# Mutating a nanobody against ribosomal protein eL14

The target is large ribosomal subunit protein eL14: MSAMEVGRVCVKLKGREAGRRCVIVDIIDRNYVLVTGPEDLTGVRRRRVNMSHLEPLDEKIDIERNATDEEVKAALTA

The starting nanobody, numbered sequentially: QVQLVESGGGLVQAGGSLRLSCAASGSSSSLGSMGWYRQAPGKQRELVAAIMYRGKTHYADSVKGRFTLSRDNAKNTVYLQMNSLKPEDTAVYYCNVFAFPQYWGQGTQVTVSS

Predicted starting complex, target first:
Amino acid sequence: MSAMEVGRVCVKLKGREAGRRCVIVDIIDRNYVLVTGPEDLTGVRRRRVNMSHLEPLDEKIDIERNATDEEVKAALTA
Amino acid sequence: QVQLVESGGGLVQAGGSLRLSCAASGSSSSLGSMGWYRQAPGKQRELVAAIMYRGKTHYADSVKGRFTLSRDNAKNTVYLQMNSLKPEDTAVYYCNVFAFPQYWGQGTQVTVSS
Repeated sequence: MSAMEVGRVCVKLKGREAGRRCVIVDIIDRNYVLVTGPEDLTGVRRRRVNMSHLEPLDEKIDIERNATDEEVKAALTA
Repeated sequence: QVQLVESGGGLVQAGGSLRLSCAASGSSSSLGSMGWYRQAPGKQRELVAAIMYRGKTHYADSVKGRFTLSRDNAKNTVYLQMNSLKPEDTAVYYCNVFAFPQYWGQGTQVTVSS
């Protein structure tokens, strides 16, 4: 089962970016995470997102907390 | 790479039903988590419904209760049952996996007349 954690690949369910992939790069609190697509890869901007607006996928990438957009992009395309 | 082909669109009167199909083609990759999207003229493409690998579904508020996703793993096909159709549902419907990069096909036209 897929947990909300750093490196978790998710799909946004709400807003203009709905249906696009993103990656959790930090856990802000029990309701919010910091995500990035990054924007130049998936169209999802680096921003705080309510966890209820995300669906976790079975994919996880190996990154450290607060990884840069370039680090995330490299991990997604490796 | 997985290529998805949409079918099942058509012209129906308001209140009618259609069933769209999304079938994988190309390599032997199976469907994973995927979504149905739609785009009306002059509007941005929007997510309509999503089905996850384990079968969990999500629906846009505008279609909840009227549209139902199902998956036939043996046929590597996902269906979108659209009931109680409204003129506002008129659009080209596309299916796609939640993958990078996303490649969009021609879609299937759904037209709902009043």

All structures and binding outcomes here are computed predictions, not measurements.

## 1. Ser33Arg/Arg54Asn

Q: After Ser33Arg/Arg54Asn, does the nanobody bind more or less avidly?

A: Less avidly, the model predicts. Originally, Ser33 in the binder's CDR1 loop grazes target Leu57, and Arg54 in CDR2 grazes target Met1. The mutant cannot be placed reliably, so contacts offer no explanation. The starting design remains the current lead.

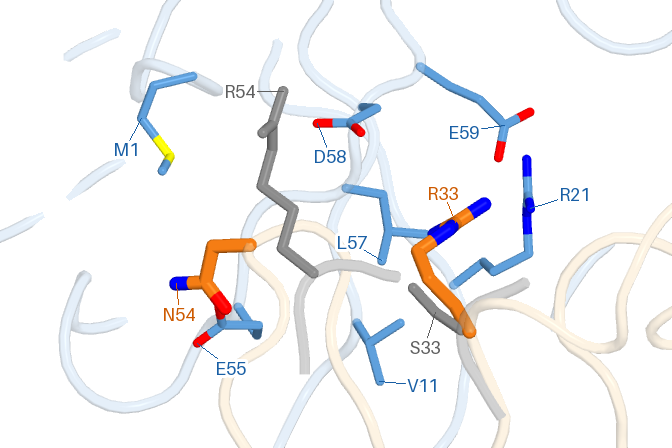
Ser33Arg/Arg54Asn overlaid on the earlier pose, with old side chains gray, new ones orange, and target residues, including Met1 and Leu57, blue. Dashes in these pictures mark polar contacts in a single prediction; only those that persist from model to model count as bonds in the text.

## 2. His58Tyr/Phe98Asn

Q: How would His58Tyr/Phe98Asn change engagement with the target?

A: It weakens predicted engagement, leaving no dependable pose. In the current lead, CDR2's His58 rests against target Leu13, while CDR3's Phe98 covers target Val11 and Leu57. A small, polar asparagine probably suits that greasy patch poorly, though either mutation could be responsible.

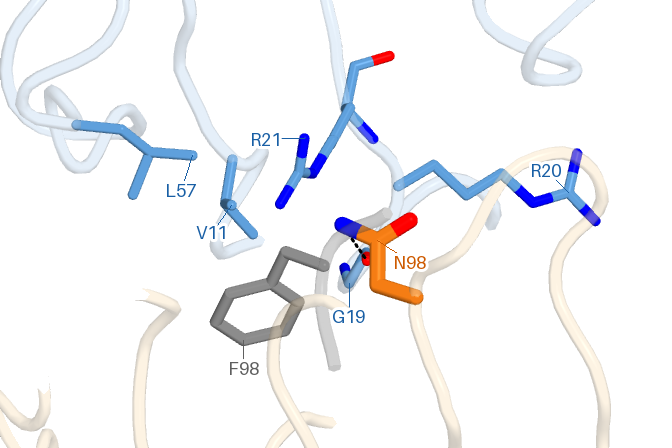
Phe98Asn with target Val11, Gly19, Arg21 and Leu57.

## 3. Phe98Ile/Phe100Leu

Q: Is Phe98Ile/Phe100Leu an improvement over the current lead?

A: No, it is a predicted step backward. The binder gives up two CDR3 rings, including that of Phe100, which lies against target Leu41. Both replacements are hydrophobic, so size or shape may matter too, but the mutant's placement is uncertain.

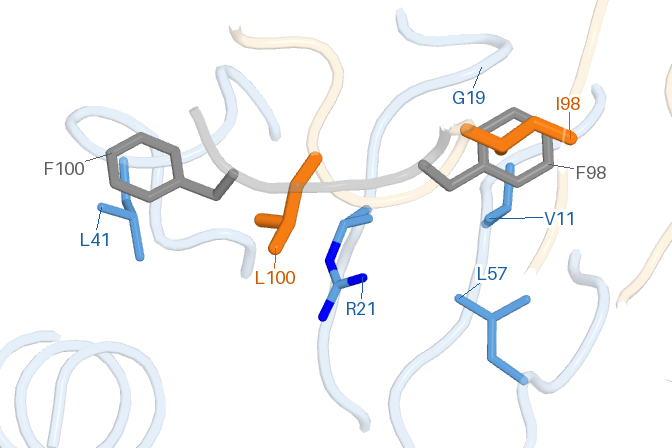
Phe98Ile/Phe100Leu overlaid on the earlier pose, with target Val11, Leu41 and Leu57.

## 4. His58Gln/Phe100Ile

Q: Does His58Gln/Phe100Ile improve recognition of the target?

A: No, computed recognition worsens. The binder loses the rings that meet target Leu13 and Leu41. Reduced packing is a plausible cause, although no trustworthy pose shows it.

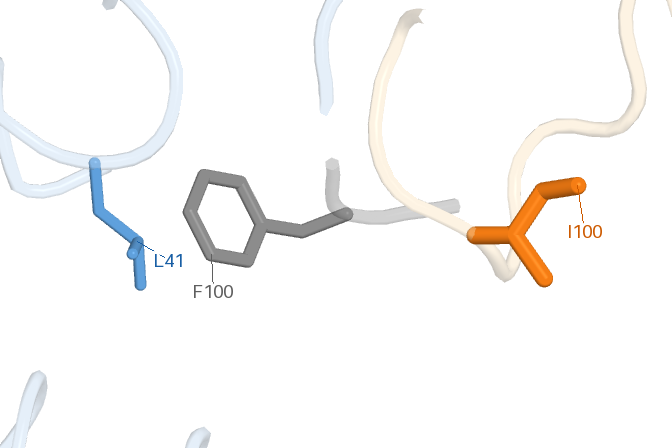
Phe100Ile superimposed on the earlier pose, with target Leu41.

## 5. Phe98Leu/Ala99Leu

Q: With Phe98Leu/Ala99Leu, is binding more or less avid?

A: Less avid, by prediction, and the pose is unresolved. Binder Ala99 only brushes target Arg21, whereas Phe98 hydrogen-bonds to it through the backbone. Leucine might crowd position 99 or fill the neighbouring ring's place poorly.

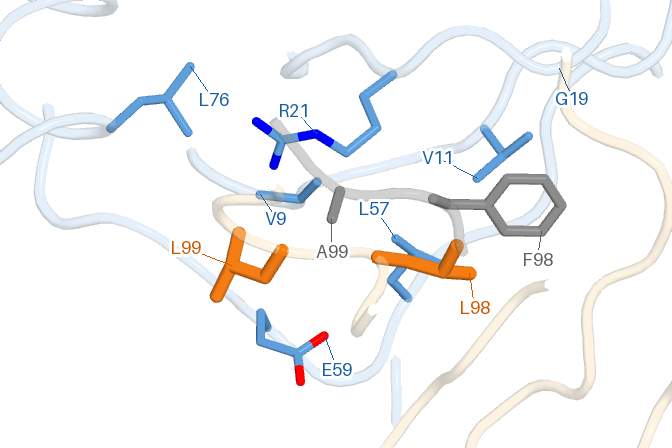
Phe98Leu/Ala99Leu with target Val11, Arg21, Leu57 and Glu59.

## 6. Arg54Tyr

Q: What does Arg54Tyr do to engagement?

A: It strengthens modelled engagement. Where arginine hardly reaches target Met1, tyrosine packs against it and hydrogen-bonds to target Glu55. Binder Tyr53 also gains contact with target Asp58. A ring tipped with a hydroxyl seems to suit this mix of nonpolar and acidic neighbours. This mutant becomes the current lead.

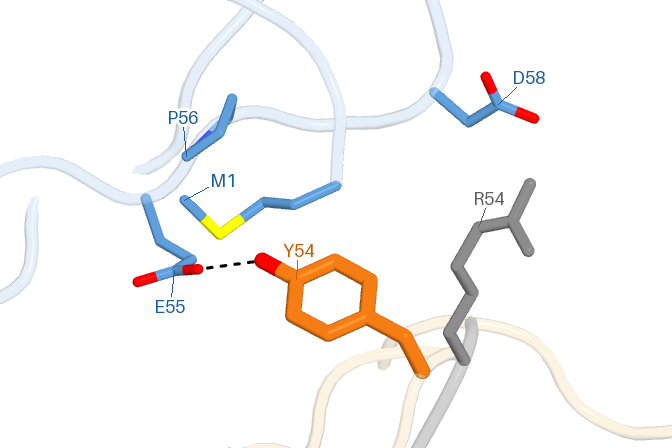
Arg54Tyr with target Met1, Glu55, Pro56 and Asp58.

## 7. Ser33Leu

Q: Does Ser33Leu improve on the current lead?

A: No, it is predicted to be a large step backward. The binder's serine makes only glancing contact with target Leu57. Leucine looks like a natural partner for that residue but may lack room; without a credible pose, that remains a guess.

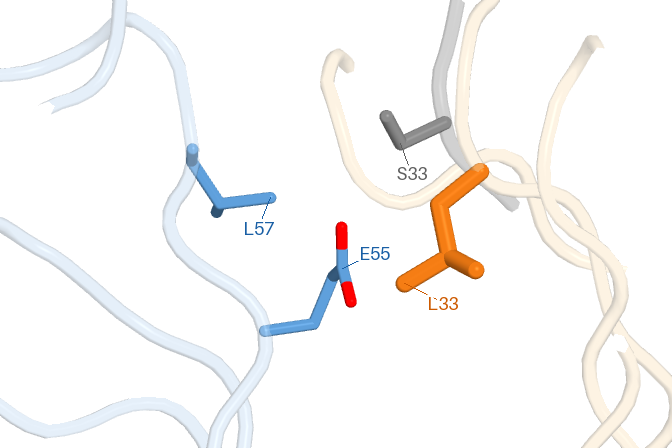
Ser33Leu with target Glu55 and Leu57.

## 8. Ser33Leu/Phe100Gln

Q: Does Ser33Leu/Phe100Gln confer better recognition?

A: No, predicted recognition worsens sharply, and no clear pose emerges. Polar glutamine replaces a binder ring that now touches target Arg21 and Leu41. Since Ser33Leu is very damaging alone, we cannot tell what glutamine contributes.

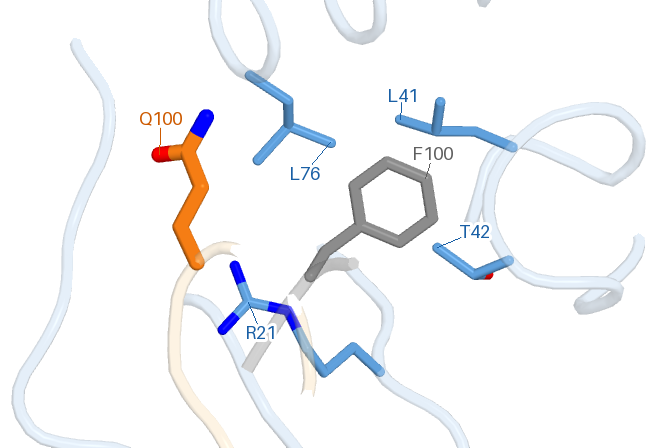
Phe100Gln overlaid on the earlier pose, with target Arg21, Leu41, Thr42 and Leu76.

## 9. Tyr54Gly

Q: After Tyr54Gly, does the nanobody hold the target more or less avidly?

A: Far less avidly, according to the model. Glycine has no side chain to cover target Met1 or bond to target Glu55, and it may loosen CDR2. The mutant's pose is uncertain, but the outcome supports a role for the tyrosine.

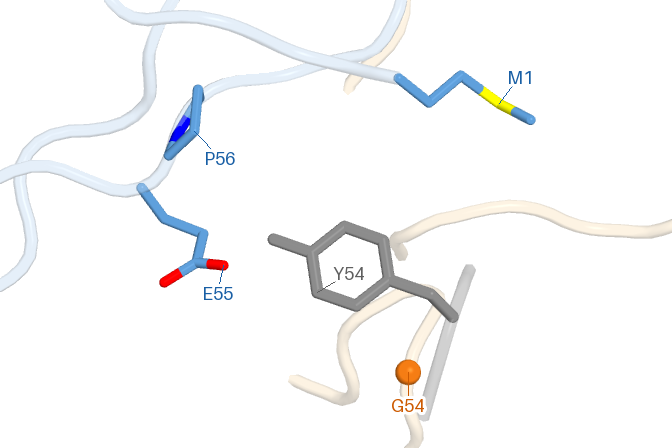
Tyr54Gly with target Met1, Glu55 and Pro56.

## 10. Phe98His

Q: How would Phe98His alter engagement?

A: It greatly weakens predicted engagement, with no reliable placement. Histidine keeps a flat ring, but a smaller, more polar one. The surface around target Val11 apparently needs more than aromatic character.

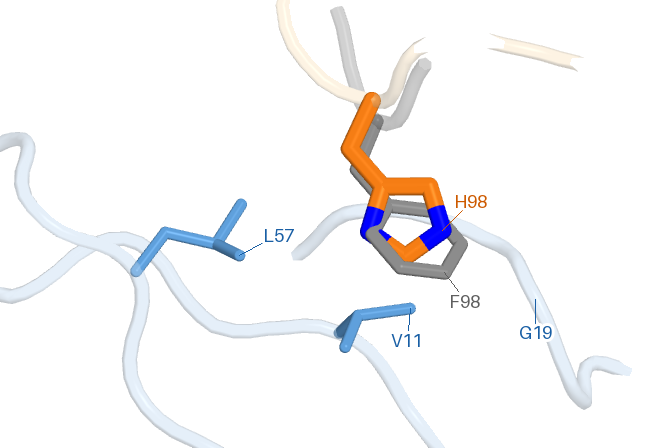
Phe98His superimposed on the earlier pose, with target Val11, Gly19 and Leu57.

## 11. Met52Phe

Q: Is Met52Phe an improvement over the current lead?

A: Yes, a predicted improvement. In CDR2, methionine packs only against target Glu55, while phenylalanine also reaches target Val11, Leu13 and Leu57, probably covering that hydrophobic patch more fully. Binder Phe98 gains contact with target Gly19, although binder His58 loses a hydrogen bond to target Glu55 and binder Phe100 loses contact with target Arg21. Phe52 joins Tyr54 in the current lead.

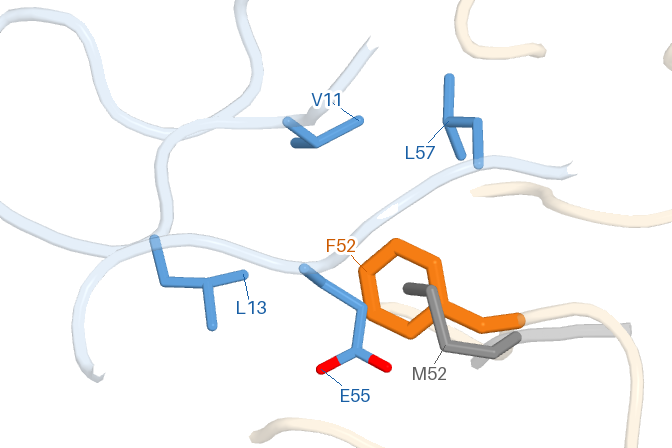
Met52Phe with target Val11, Leu13, Glu55 and Leu57.

## 12. Phe100Trp/Pro101Val

Q: Does Phe100Trp/Pro101Val improve recognition?

A: Yes, computed recognition improves. Binder Phe100 meets only target Leu41, whereas the broader tryptophan spans target Val9, Arg21, Val23, Leu41, Thr42 and Leu76, a largely nonpolar surface. Binder Pro101 has no lasting contact, and valine just skims target Leu41. The contacts point to tryptophan, but removing proline may also help the loop settle. Both mutations enter the current lead.

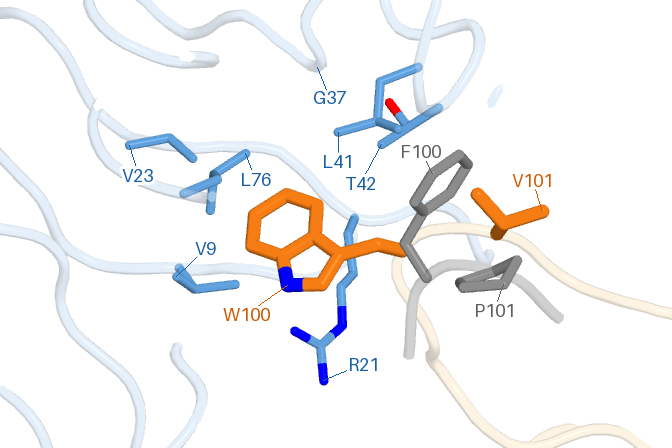
Phe100Trp/Pro101Val with target Val9, Arg21, Val23, Leu41, Thr42 and Leu76.

## 13. Phe98Met/Ala99Arg

Q: After Phe98Met/Ala99Arg, is binding more or less avid?

A: Much less avid, the prediction says. Binder Met98 keeps target Val11 but loses Gly19 and the backbone hydrogen bond to Arg21. Binder Arg99 now makes such a bond and adds a salt bridge to target Glu59.

Elsewhere, binder Tyr37 and Tyr53 gain contacts, but the target's Val11, Leu13 and Lys14 lose, respectively, packing with binder Phe52, a hydrogen bond with His58 and a salt bridge with Asp61. The gains apparently fail to repay these losses.

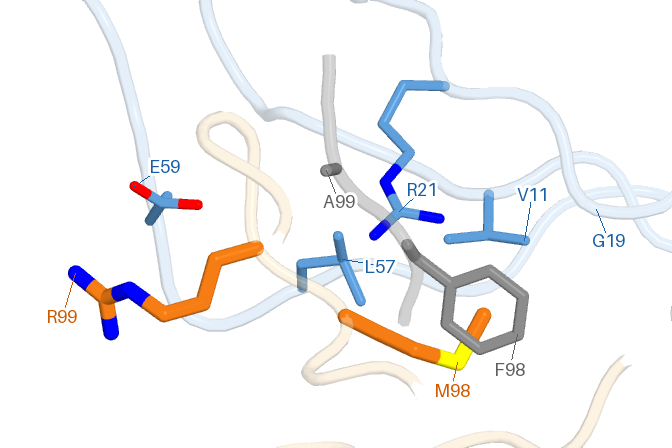
Phe98Met/Ala99Arg with target Val11, Gly19, Arg21 and Glu59.

## 14. Trp100Ala

Q: How does Trp100Ala change engagement?

A: It weakens modelled engagement severely. The tryptophan's packing disappears and the pose shifts. Binder Ala100 forms a backbone hydrogen bond to target Glu59, as binder Val97 and Ala99 do to target Arg21, while bonds to target Leu13 and Lys14 break. The new bonds seem a poor substitute for a large hydrophobic anchor.

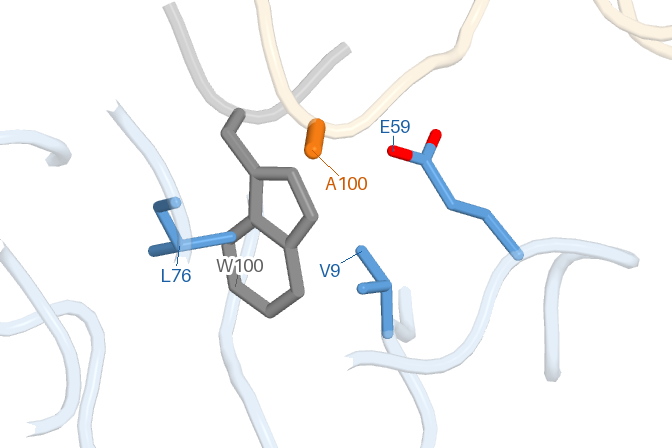
Trp100Ala with the old binder overlaid on the new pose, beside target Val9, Glu59 and Leu76.

## 15. Phe52Gly/Tyr54Lys

Q: Is Phe52Gly/Tyr54Lys better than the current lead?

A: No, it is a major predicted setback, with no convincing pose. Glycine removes the ring covering target Val11, Leu13, Glu55 and Leu57, and lysine replaces the ring against target Met1. Lost packing is the likely cause, though we cannot apportion it.

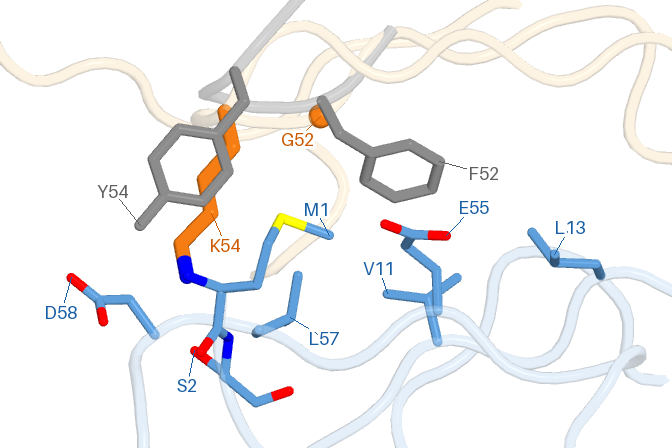
Phe52Gly/Tyr54Lys overlaid on the earlier pose, with target Met1, Val11, Leu13, Glu55 and Leu57.

## 16. Phe98Met

Q: Does Phe98Met alone confer improved recognition?

A: No, predicted recognition worsens. Methionine retains the packing against target Val11 and Gly19 and the backbone bond to target Arg21, so the contacts do not explain the drop. A rigid ring may simply fit better. The larger loss in mutant 13 suggests that Ala99Arg does additional harm there.

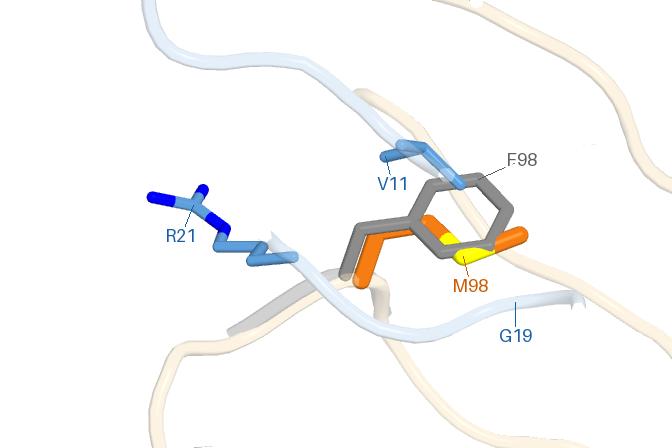
Phe98Met with target Val11, Gly19 and Arg21.

## What the target wants

The best design is mutant 12, carrying Met52Phe/Arg54Tyr/Phe100Trp/Pro101Val. It is predicted to bind far better than the start, with a confidently modelled interface.

Its sequence: QVQLVESGGGLVQAGGSLRLSCAASGSSSSLGSMGWYRQAPGKQRELVAAIFYYGKTHYADSVKGRFTLSRDNAKNTVYLQMNSLKPEDTAVYYCNVFAWVQYWGQGTQVTVSS

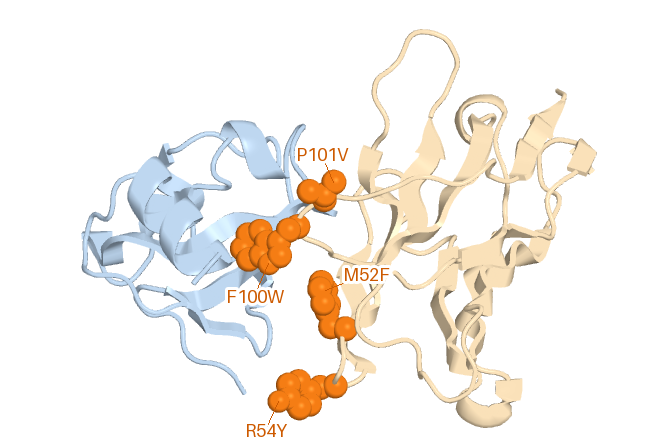
The whole complex, target pale blue and binder pale orange, with Met52Phe/Arg54Tyr/Phe100Trp/Pro101Val as orange spheres.

The predictions favor large aromatic side chains on this target's nonpolar patches. In CDR2, that means Phe52 over target Val11, Leu13 and Leu57, and Tyr54 against target Met1. In CDR3, it means Phe98 on target Val11 and Gly19, and Trp100, introduced together with Val101, among target Val9, Val23, Leu41 and Leu76.

Around these rings, binder Lys56 and Asp61 form salt bridges with target Glu55 and Lys14, and binder His58 and Gln44 hydrogen-bond to target Leu13 and Arg16, respectively. The binder's framework residues Tyr37 and Leu47 cover target Gly19. None of these supporting residues is tested alone.

The predictions argue against leucine at binder position 33, stripping the rings from positions 52, 54 or 100, and exchanging Phe98 even for histidine or methionine. They also disfavor new polar contacts that come at the expense of aromatic packing.